The binder's problem at this site is a mostly helical surface where leucine, isoleucine and phenylalanine lie among arginines and glutamates. It has to cover the hydrophobic side chains without leaving nearby charges buried and unpaired. The target is cystathionine beta-lyase from Vibrio, possibly just one domain of it, and the binder is a 118-residue nanobody. Nothing here is measured in an assay: the structures are computed, and each outcome reflects how a prediction rates the interface.

Target sequence: MGRNWIFAEQKGREMRLDAEANAFKDSAPVAVTPPFFSHDATLQSYFNKGWKSVSLCEIRLHIGLTHIDEEQDLLSKIRRFRECLSQSLR

Starting nanobody: QVQLVETGGGLVQPGGSLKLSCAASGSISSFSFVGWYRQAPGKQRELVATMDSLGNTASEDSVKGRFTISRDNAKNTVYLQMNSLKPEDTAVYYCNALGILGGLSDYWGQGTQVTVSS

In silico complex, binder last:
């Protein structure tokens, strides 16, 4: 039971980050409404929670991580990653 | 929750080699970054080498050409091959993993001691 809920929430996050990265590449908007995931209302609720939990900082970070570049870029990306983490912890 | 466990540390003479292993309790293929840090006595922890999810790597200037980070996703293990070791490389080496997909996460191992001395 709990494993299925954790899985659904993680899928919500993964699909949101994928959607944002693809939309950035295609210069297209991402729908605000979470997509369909499951006929099980509880699993859909956890998926929606995961979809909505992705912050703007995380979106920017994920989009930046899809750029392949030089060694310096990795160090800057790690610094930005930790800055987002620090903001989420408050 | 992912646990990281480092092994492979020890005592080695200058010019020698060691290979560190970092075993993860879960999948490492989805981490945004995996890496090795080290902390010498009285000093702050510093990055040694890192690898992103696409396989791109970066390392500190002092270890370039001598240390190589790699990973085996099937074994959920990250490695650090250390060649041409110097007394200055003496430190506790820590494995680190940064994830985003399951939420922003920052996982650390307990460390393994590397001592380079004659």
């Amino acid at each position: 039971m709990g494993r299925n809920w954790i899985f659904a929430e993680q899928k919500g996050r993964e699909m949101r980050l994928d959607a944002e990265a693809n939309a950035f590449k295609d210069s297209a908007p991402v729908a605000v409404t979470p997509p369909f995931f499951s006929h099980d209302a509880t699993l859909q609720s956890y998926f929606n929670k995961g979809w909505k939990s992705v912050s703007l900082c995380e979106i920017r970070l994920h989009i930046g991580l899809t750029h392949i570049d030089e060694e310096q870029d990795l160090l800057s990306k790690i610094r930005r990653f930790r800055e987002c983490l620090s903001q989420s912890l408050r | 929750q992912v646990q990281l466990v480092e092994t492979g540390g020890g005592l080695v003479q200058p010019g020698g080699s060691l290979k560190l292993s970092c075993a993860a309790s879960g999948s490492i293929s989805s981490f945004s970054f995996v890496g090795w840090y080290r902390q010498a006595p009285g000093k702050q922890r510093e990055l040694v080498a890192t690898m992103d999810s696409l396989g791109n790597t970066a390392s500190e200037d002092s270890v370039k050409g001598r240390f190589t980070i790699s990973r085996d996703n099937a074994k959920n293990t990250v490695y650090l091959q250390m060649n041409s070791l110097k007394p200055e490389d003496t430190a506790v080496y820590y494995c680190n993993a940064l994830g985003i997909l399951g939420g922003l996460s920052d996982y650390w191992g307990q460390g393994t001691q590397v001592t380079v001395s004659s």

Numbering runs sequentially along each chain, with no antibody scheme. Changes are always in the nanobody, and each variant is built on and compared with the baseline, the best design so far.

## Variant 1: positions 56 and 104

The changes p.Asn56Phe and p.Leu104Phe come together. Asn56 in CDR2 rests on target Leu74, while Leu104 in CDR3 lies against target Glu58, Phe81, Cys84 and Leu85.

The pair ranks worse and is dropped. The prediction cannot place this variant reliably. Either ring may be too bulky, but their effects cannot be separated.

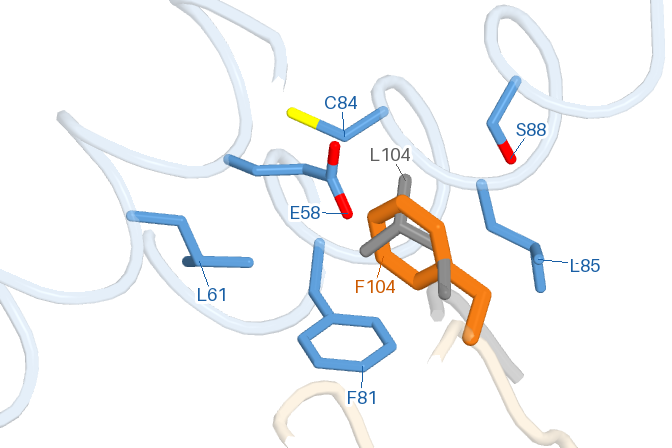
The p.Leu104Phe change near target Glu58, Phe81, Cys84 and Leu85, with the old side chain gray, the new one orange and target residues blue. The close-ups each come from a single predicted structure, whose polar contacts are dashed; the text follows the consensus of the predictions, so the two can differ.

## Variant 2: position 102

In p.Gly102Val, a side chain is added at a CDR3 position that only grazes target Gln10 and Arg13.

The change is predicted to be neutral, so glycine stays. Valine does pack against target Gln10, but a small hydrocarbon probably gains little from so polar a partner.

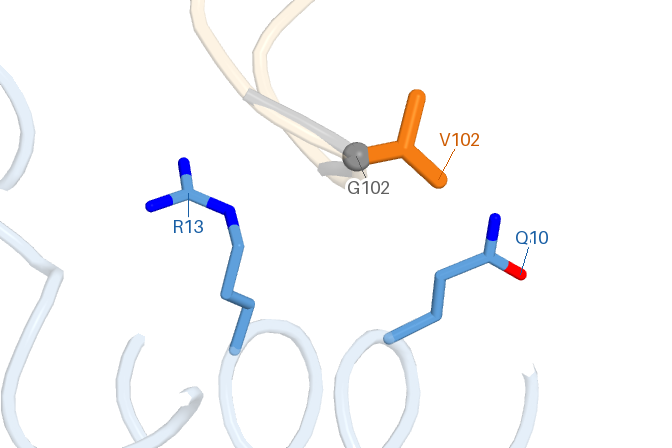
The p.Gly102Val change beside target Gln10 and Arg13.

## Variant 3: position 99

Gly99 in CDR3 just brushes target Phe81, and p.Gly99Asp puts a carboxylate there.

Predicted affinity falls, and the baseline stands. Asp99 finds no lasting partner. Binder Leu98 loses target Ile78 and Arg82, and binder Ile100 loses its backbone hydrogen bond to target Arg13. New contacts elsewhere, including a salt bridge from binder Glu60 to target Arg79, do not compensate. The loop may need glycine's flexibility to sit properly.

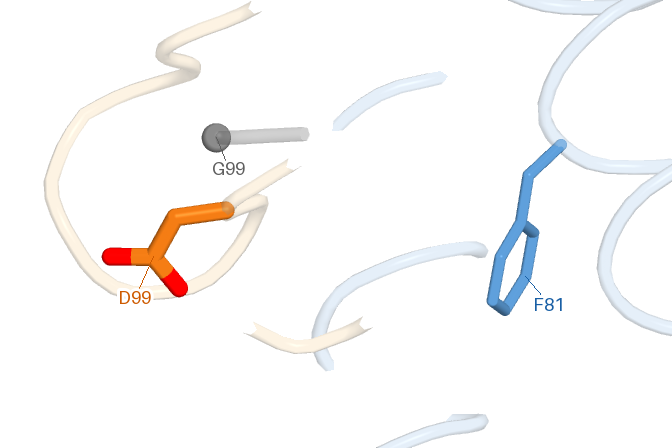
The p.Gly99Asp change next to target Phe81.

## Variant 4: position 100

The change p.Ile100Met replaces a CDR3 residue that packs against target Glu58, Leu61, His62 and Phe81 and hydrogen-bonds through its backbone to target Arg13.

The two rank about equally, and isoleucine remains. Methionine keeps the backbone bond and the packing on target Leu61 and Phe81, while trading Glu58 and His62 for Leu17. This looks like an even exchange in a pocket that accepts different hydrophobic shapes.

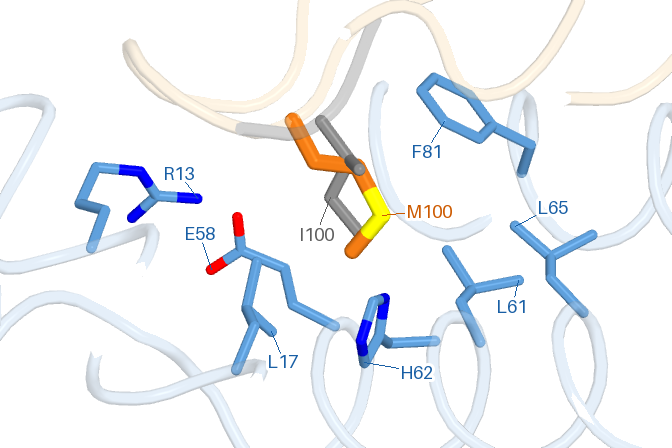
The p.Ile100Met change among target Arg13, Leu17, Glu58, Leu61, His62 and Phe81.

## Variant 5: position 104

With p.Leu104Asn, an amide replaces the leucine lying on target Glu58, Phe81, Cys84 and Leu85.

This is expected to hurt and is not kept. No dependable binding arrangement emerges. Asparagine is close to leucine in size, so the likely cost is putting a polar group against a largely nonpolar patch.

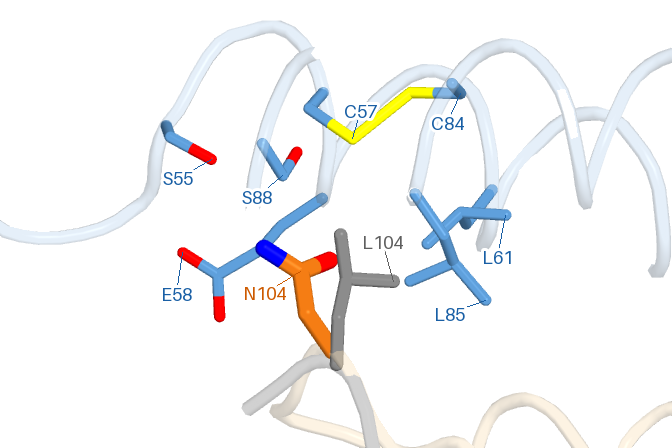
The p.Leu104Asn change near target Glu58, Leu61, Cys84 and Leu85.

## Variant 6: position 33

Phe33 in CDR1 spans target Leu65, Leu74, Lys77 and Ile78, and p.Phe33Val shrinks it considerably.

Predicted affinity rises, and this becomes the baseline. Valine retains only target Leu65 and Ile78, and its neighbours shift. Binder Leu47 gains target Ile78 as binder Thr50 and Leu98 lose it, and binder Ala58 moves from target Leu74 to Leu75. Removing the ring may let the surfaces settle together more comfortably, even though this residue touches less.

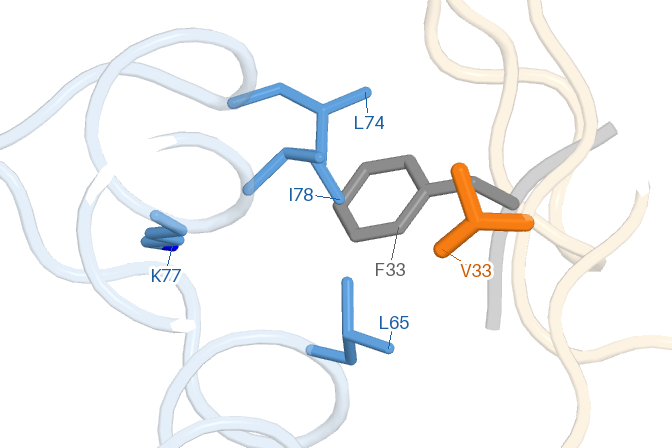
The p.Phe33Val change facing target Leu65, Leu74, Lys77 and Ile78.

## Variant 7: position 59

The change p.Ser59Val alters a CDR2 residue at the fringe of target Leu75.

Predicted affinity is essentially unchanged, and serine stays. Valine makes the same glancing contact, so it is probably too far away for its hydrophobicity to count.

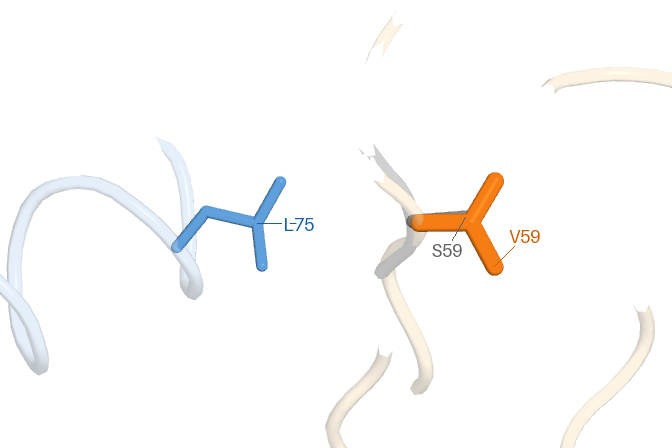
The p.Ser59Val change near target Leu75.

## Variant 8: position 52

Asp52 in CDR2 sits against target Leu74, and p.Asp52Asn removes its charge while keeping its shape.

The change is predicted to be deleterious and is discarded. Asparagine only skims target Ile68 and Leu74, although binder Thr50 regains target Ile78 and binder Ala58 regains target Leu74. Aspartate had no salt bridge with the target to lose, so the contacts do not fully explain the result.

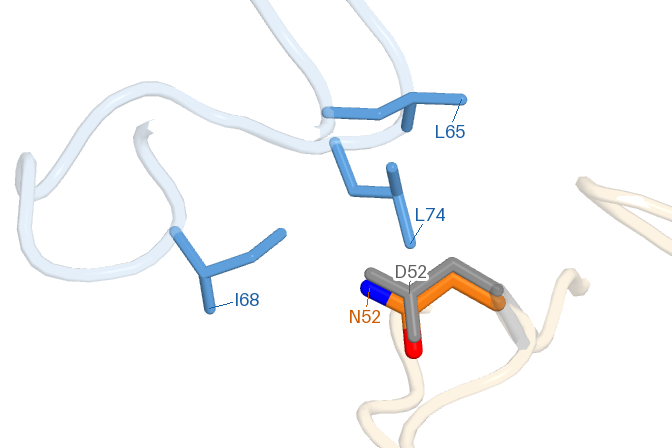
The p.Asp52Asn change near target Leu65, Ile68 and Leu74.

## Variant 9: position 50

In p.Thr50Ser, a CDR2 residue touching target Leu74 loses a methyl group.

The ranking hardly moves, so threonine is retained. Serine still reaches target Leu74, and binder Tyr37 and Trp108 pick up packing against target Arg82. The methyl appears dispensable.

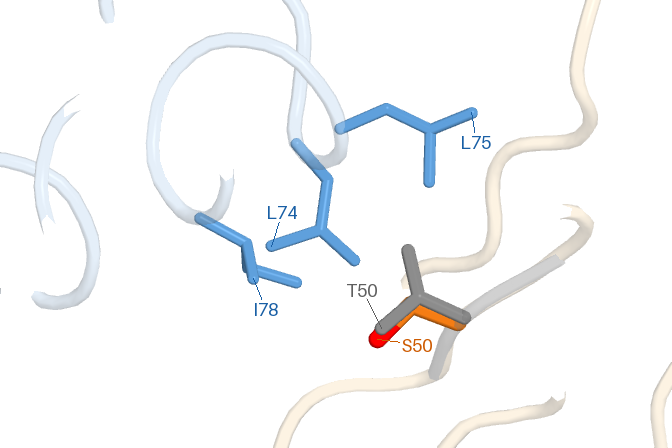
The p.Thr50Ser change beside target Leu74, Leu75 and Ile78.

## Variant 10: position 106

Asp106 in CDR3 forms a salt bridge with target Arg82, and p.Asp106Pro substitutes an uncharged ring.

Predicted affinity decreases sharply, leaving the baseline in place. The variant has no reliable modelled position on the target. Losing the arginine's charge partner is a plausible cause, but proline also restricts the backbone, and both may contribute.

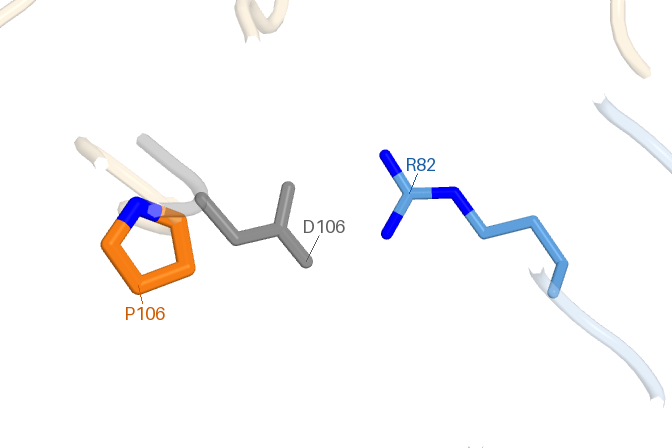
The p.Asp106Pro change near target Arg82, with the variant laid onto the earlier design's pose.

## Variant 11: position 54

The change p.Leu54Pro affects a CDR2 residue in faint contact with target Leu65.

It is predicted to be neutral and is not adopted. Proline makes no consistent target contact, which suggests that the leucine contributes little and the loop tolerates stiffening here.

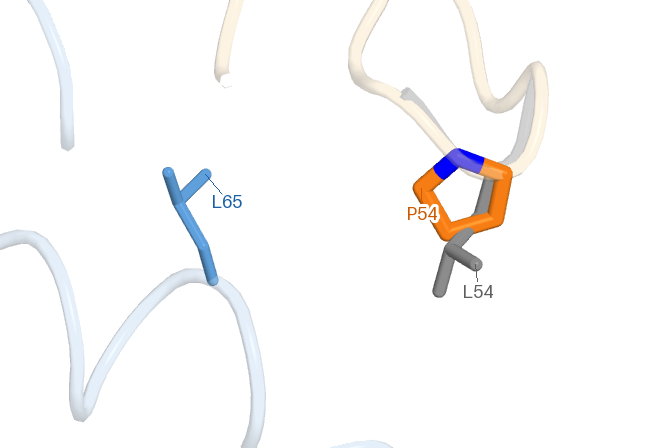
The p.Leu54Pro change near target Leu65.

## Variant 12: positions 98 and 101

CDR3 receives both p.Leu98Ala and p.Leu101Pro. Leu98 packs against target Phe81, while Leu101 now only skirts target Gln10, Arg13, Glu14, Leu17 and His62.

The combination ranks far worse and is dropped. The prediction settles on no trustworthy complex. Alanine could leave a gap over target Phe81, and proline could distort the loop, but neither can be singled out.

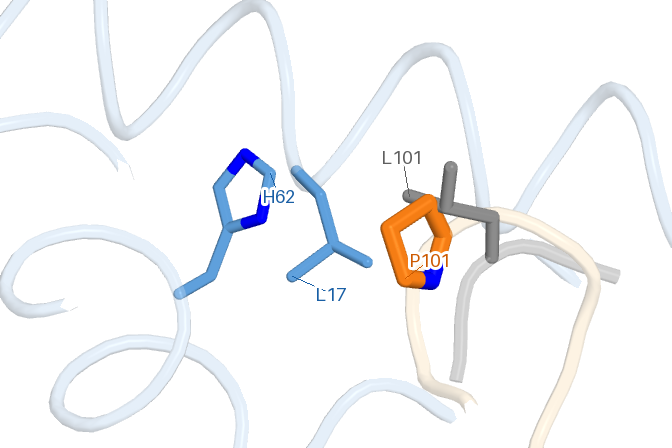
The p.Leu101Pro change near target Leu17 and His62.

## Variant 13: positions 100 and 102

Here p.Ile100Tyr accompanies p.Gly102Gln. In the current baseline, Ile100 contacts target Leu61 and His62 and bonds through its backbone to target Arg13. Gly102 lightly touches target Gln10 and Arg13.

Predicted affinity increases, and both changes enter the baseline. Tyr100 keeps those contacts, adds packing on target Leu17, Glu58 and Leu65, and hydrogen-bonds to target His62. Gln102 lies against target Gln10 and hydrogen-bonds to target Glu14. Side chains that both pack and hydrogen-bond may suit this mixed surface better than the methionine and valine tried earlier, though the credit belongs to the pair.

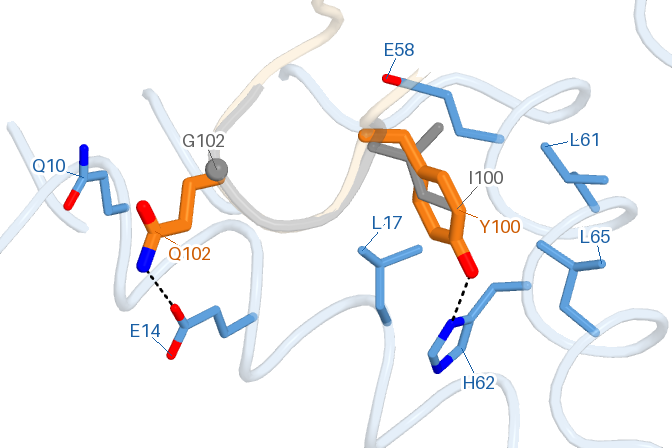
The p.Ile100Tyr and p.Gly102Gln changes among target Gln10, Glu14, Leu17, Glu58, Leu61, His62 and Leu65.

## Variant 14: position 101

The change p.Leu101Arg brings a positive charge to the CDR3 position that loosely borders target Gln10, Arg13, Glu14, Leu17 and His62.

It ranks level with the baseline, so leucine stays. Arginine packs on target Leu17 and forms a salt bridge with target Asp18. At the interface's edge, that pairing may only repay the cost of shedding water and ordering a long side chain.

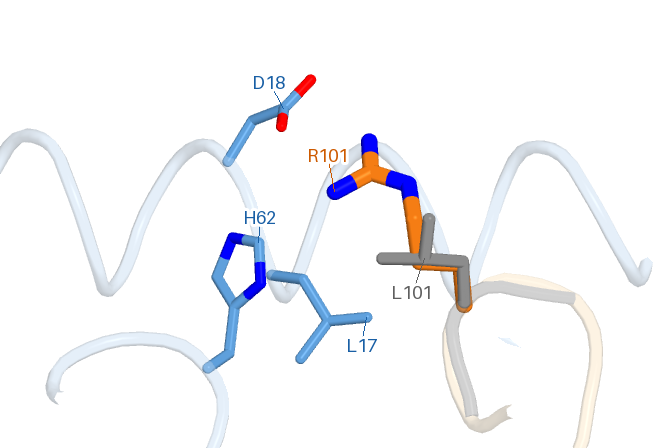
The p.Leu101Arg change near target Leu17, Asp18 and His62.

## Variant 15: position 103

Gly103 in CDR3 makes slight contact with target Arg13, and p.Gly103Glu gives it an acidic side chain.

This is expected to help and is carried forward. Glutamate still only grazes target Arg13, with no salt bridge. Binder Gln102, however, gains a backbone hydrogen bond to that arginine and packing on target Glu14, while binder Tyr100 loses target Glu58. The benefit may come from a better-seated loop or from longer-range attraction to the arginine.

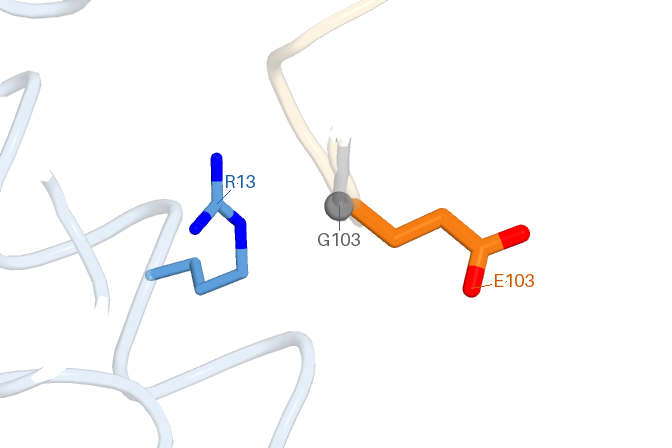
The p.Gly103Glu change beside target Arg13.

## Variant 16: position 98

With p.Leu98Tyr, an aromatic ring replaces the CDR3 leucine resting on target Phe81.

Predicted affinity falls steeply, and leucine is kept. Tyrosine touches target Leu61 as well as Phe81, so lost contact is not the explanation. Its bulk may crowd the space, or its hydroxyl may be buried without a partner.

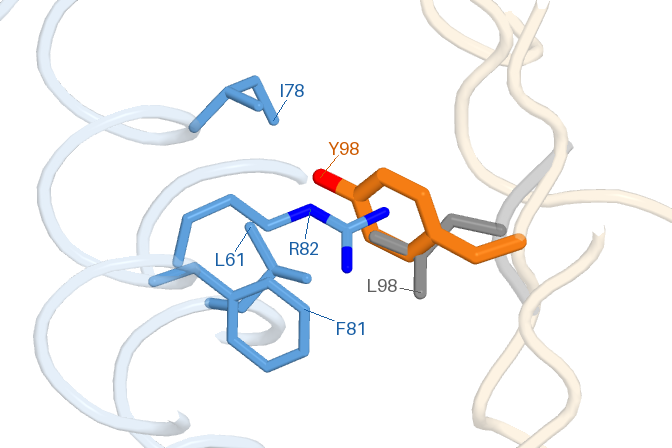
The p.Leu98Tyr change among target Leu61, Ile78, Phe81 and Arg82.

## Variant 17: position 101

The change p.Leu101Asp places a negative charge where leucine skirts target Gln10, Arg13, Glu14, Leu17 and His62.

The variant ranks worse and is set aside. Aspartate remains peripheral and loses touch with target His62, while binder Tyr100 regains target Glu58. Since arginine is tolerated here, repulsion from target Glu14 and Asp18 is a reasonable inference.

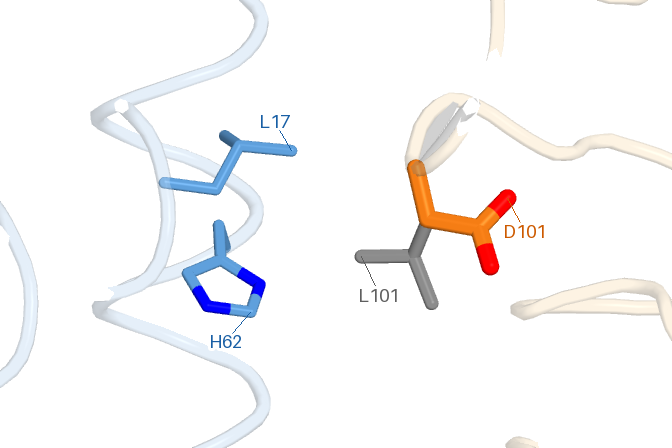
The p.Leu101Asp change near target Leu17 and His62.

## The resulting design

The best design is variant 15, which carries p.Phe33Val, p.Ile100Tyr, p.Gly102Gln and p.Gly103Glu. It ranks far better than the start, and its interface is predicted with confidence.

Final nanobody: QVQLVETGGGLVQPGGSLKLSCAASGSISSFSVVGWYRQAPGKQRELVATMDSLGNTASEDSVKGRFTISRDNAKNTVYLQMNSLKPEDTAVYYCNALGYLQELSDYWGQGTQVTVSS

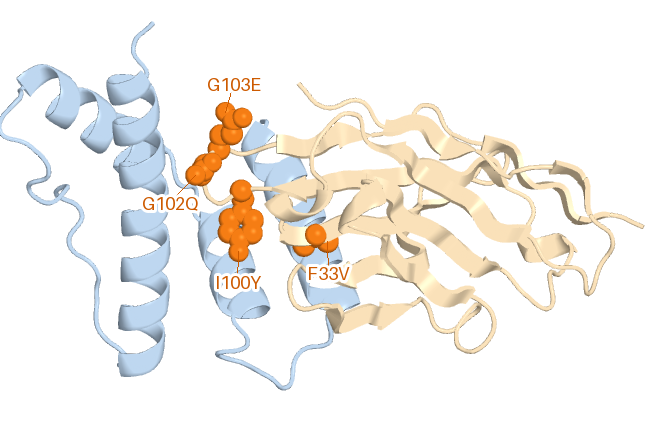
The whole final complex, with the target pale blue, the binder pale orange and side chains that differ from the start shown as orange spheres.

## What this target wants

The predictions favor compact aliphatic side chains over the target's hydrophobic patch. Binder Val33 covers target Leu65 and Ile78, supported by binder Leu47 and Ala58 on target Leu75, and binder Leu98 meets target Phe81. In CDR2, Thr50 and Asp52 rest on target Leu74, and Asn56 hydrogen-bonds to target His67.

Around this patch, the predictions favor matched polar groups. Target Arg82 takes a salt bridge from binder Asp106 and hydrogen bonds from binder Tyr37 and Asn96. Binder Tyr100 and Gln102 combine packing with hydrogen bonds to target His62 and Glu14, and their backbones hold target Arg13, with an acid preferred next door at binder position 103.

In the binder, the predictions argue against bulky aromatics at 33 and 98, aspartate at 99 or 101, asparagine at 52 or 104, and proline at 106. Positions 50, 54 and 59 tolerate the changes tried. An added contact is not enough by itself, as position 98 shows: what seems to count is whether the side chain's size and polarity fit the spot.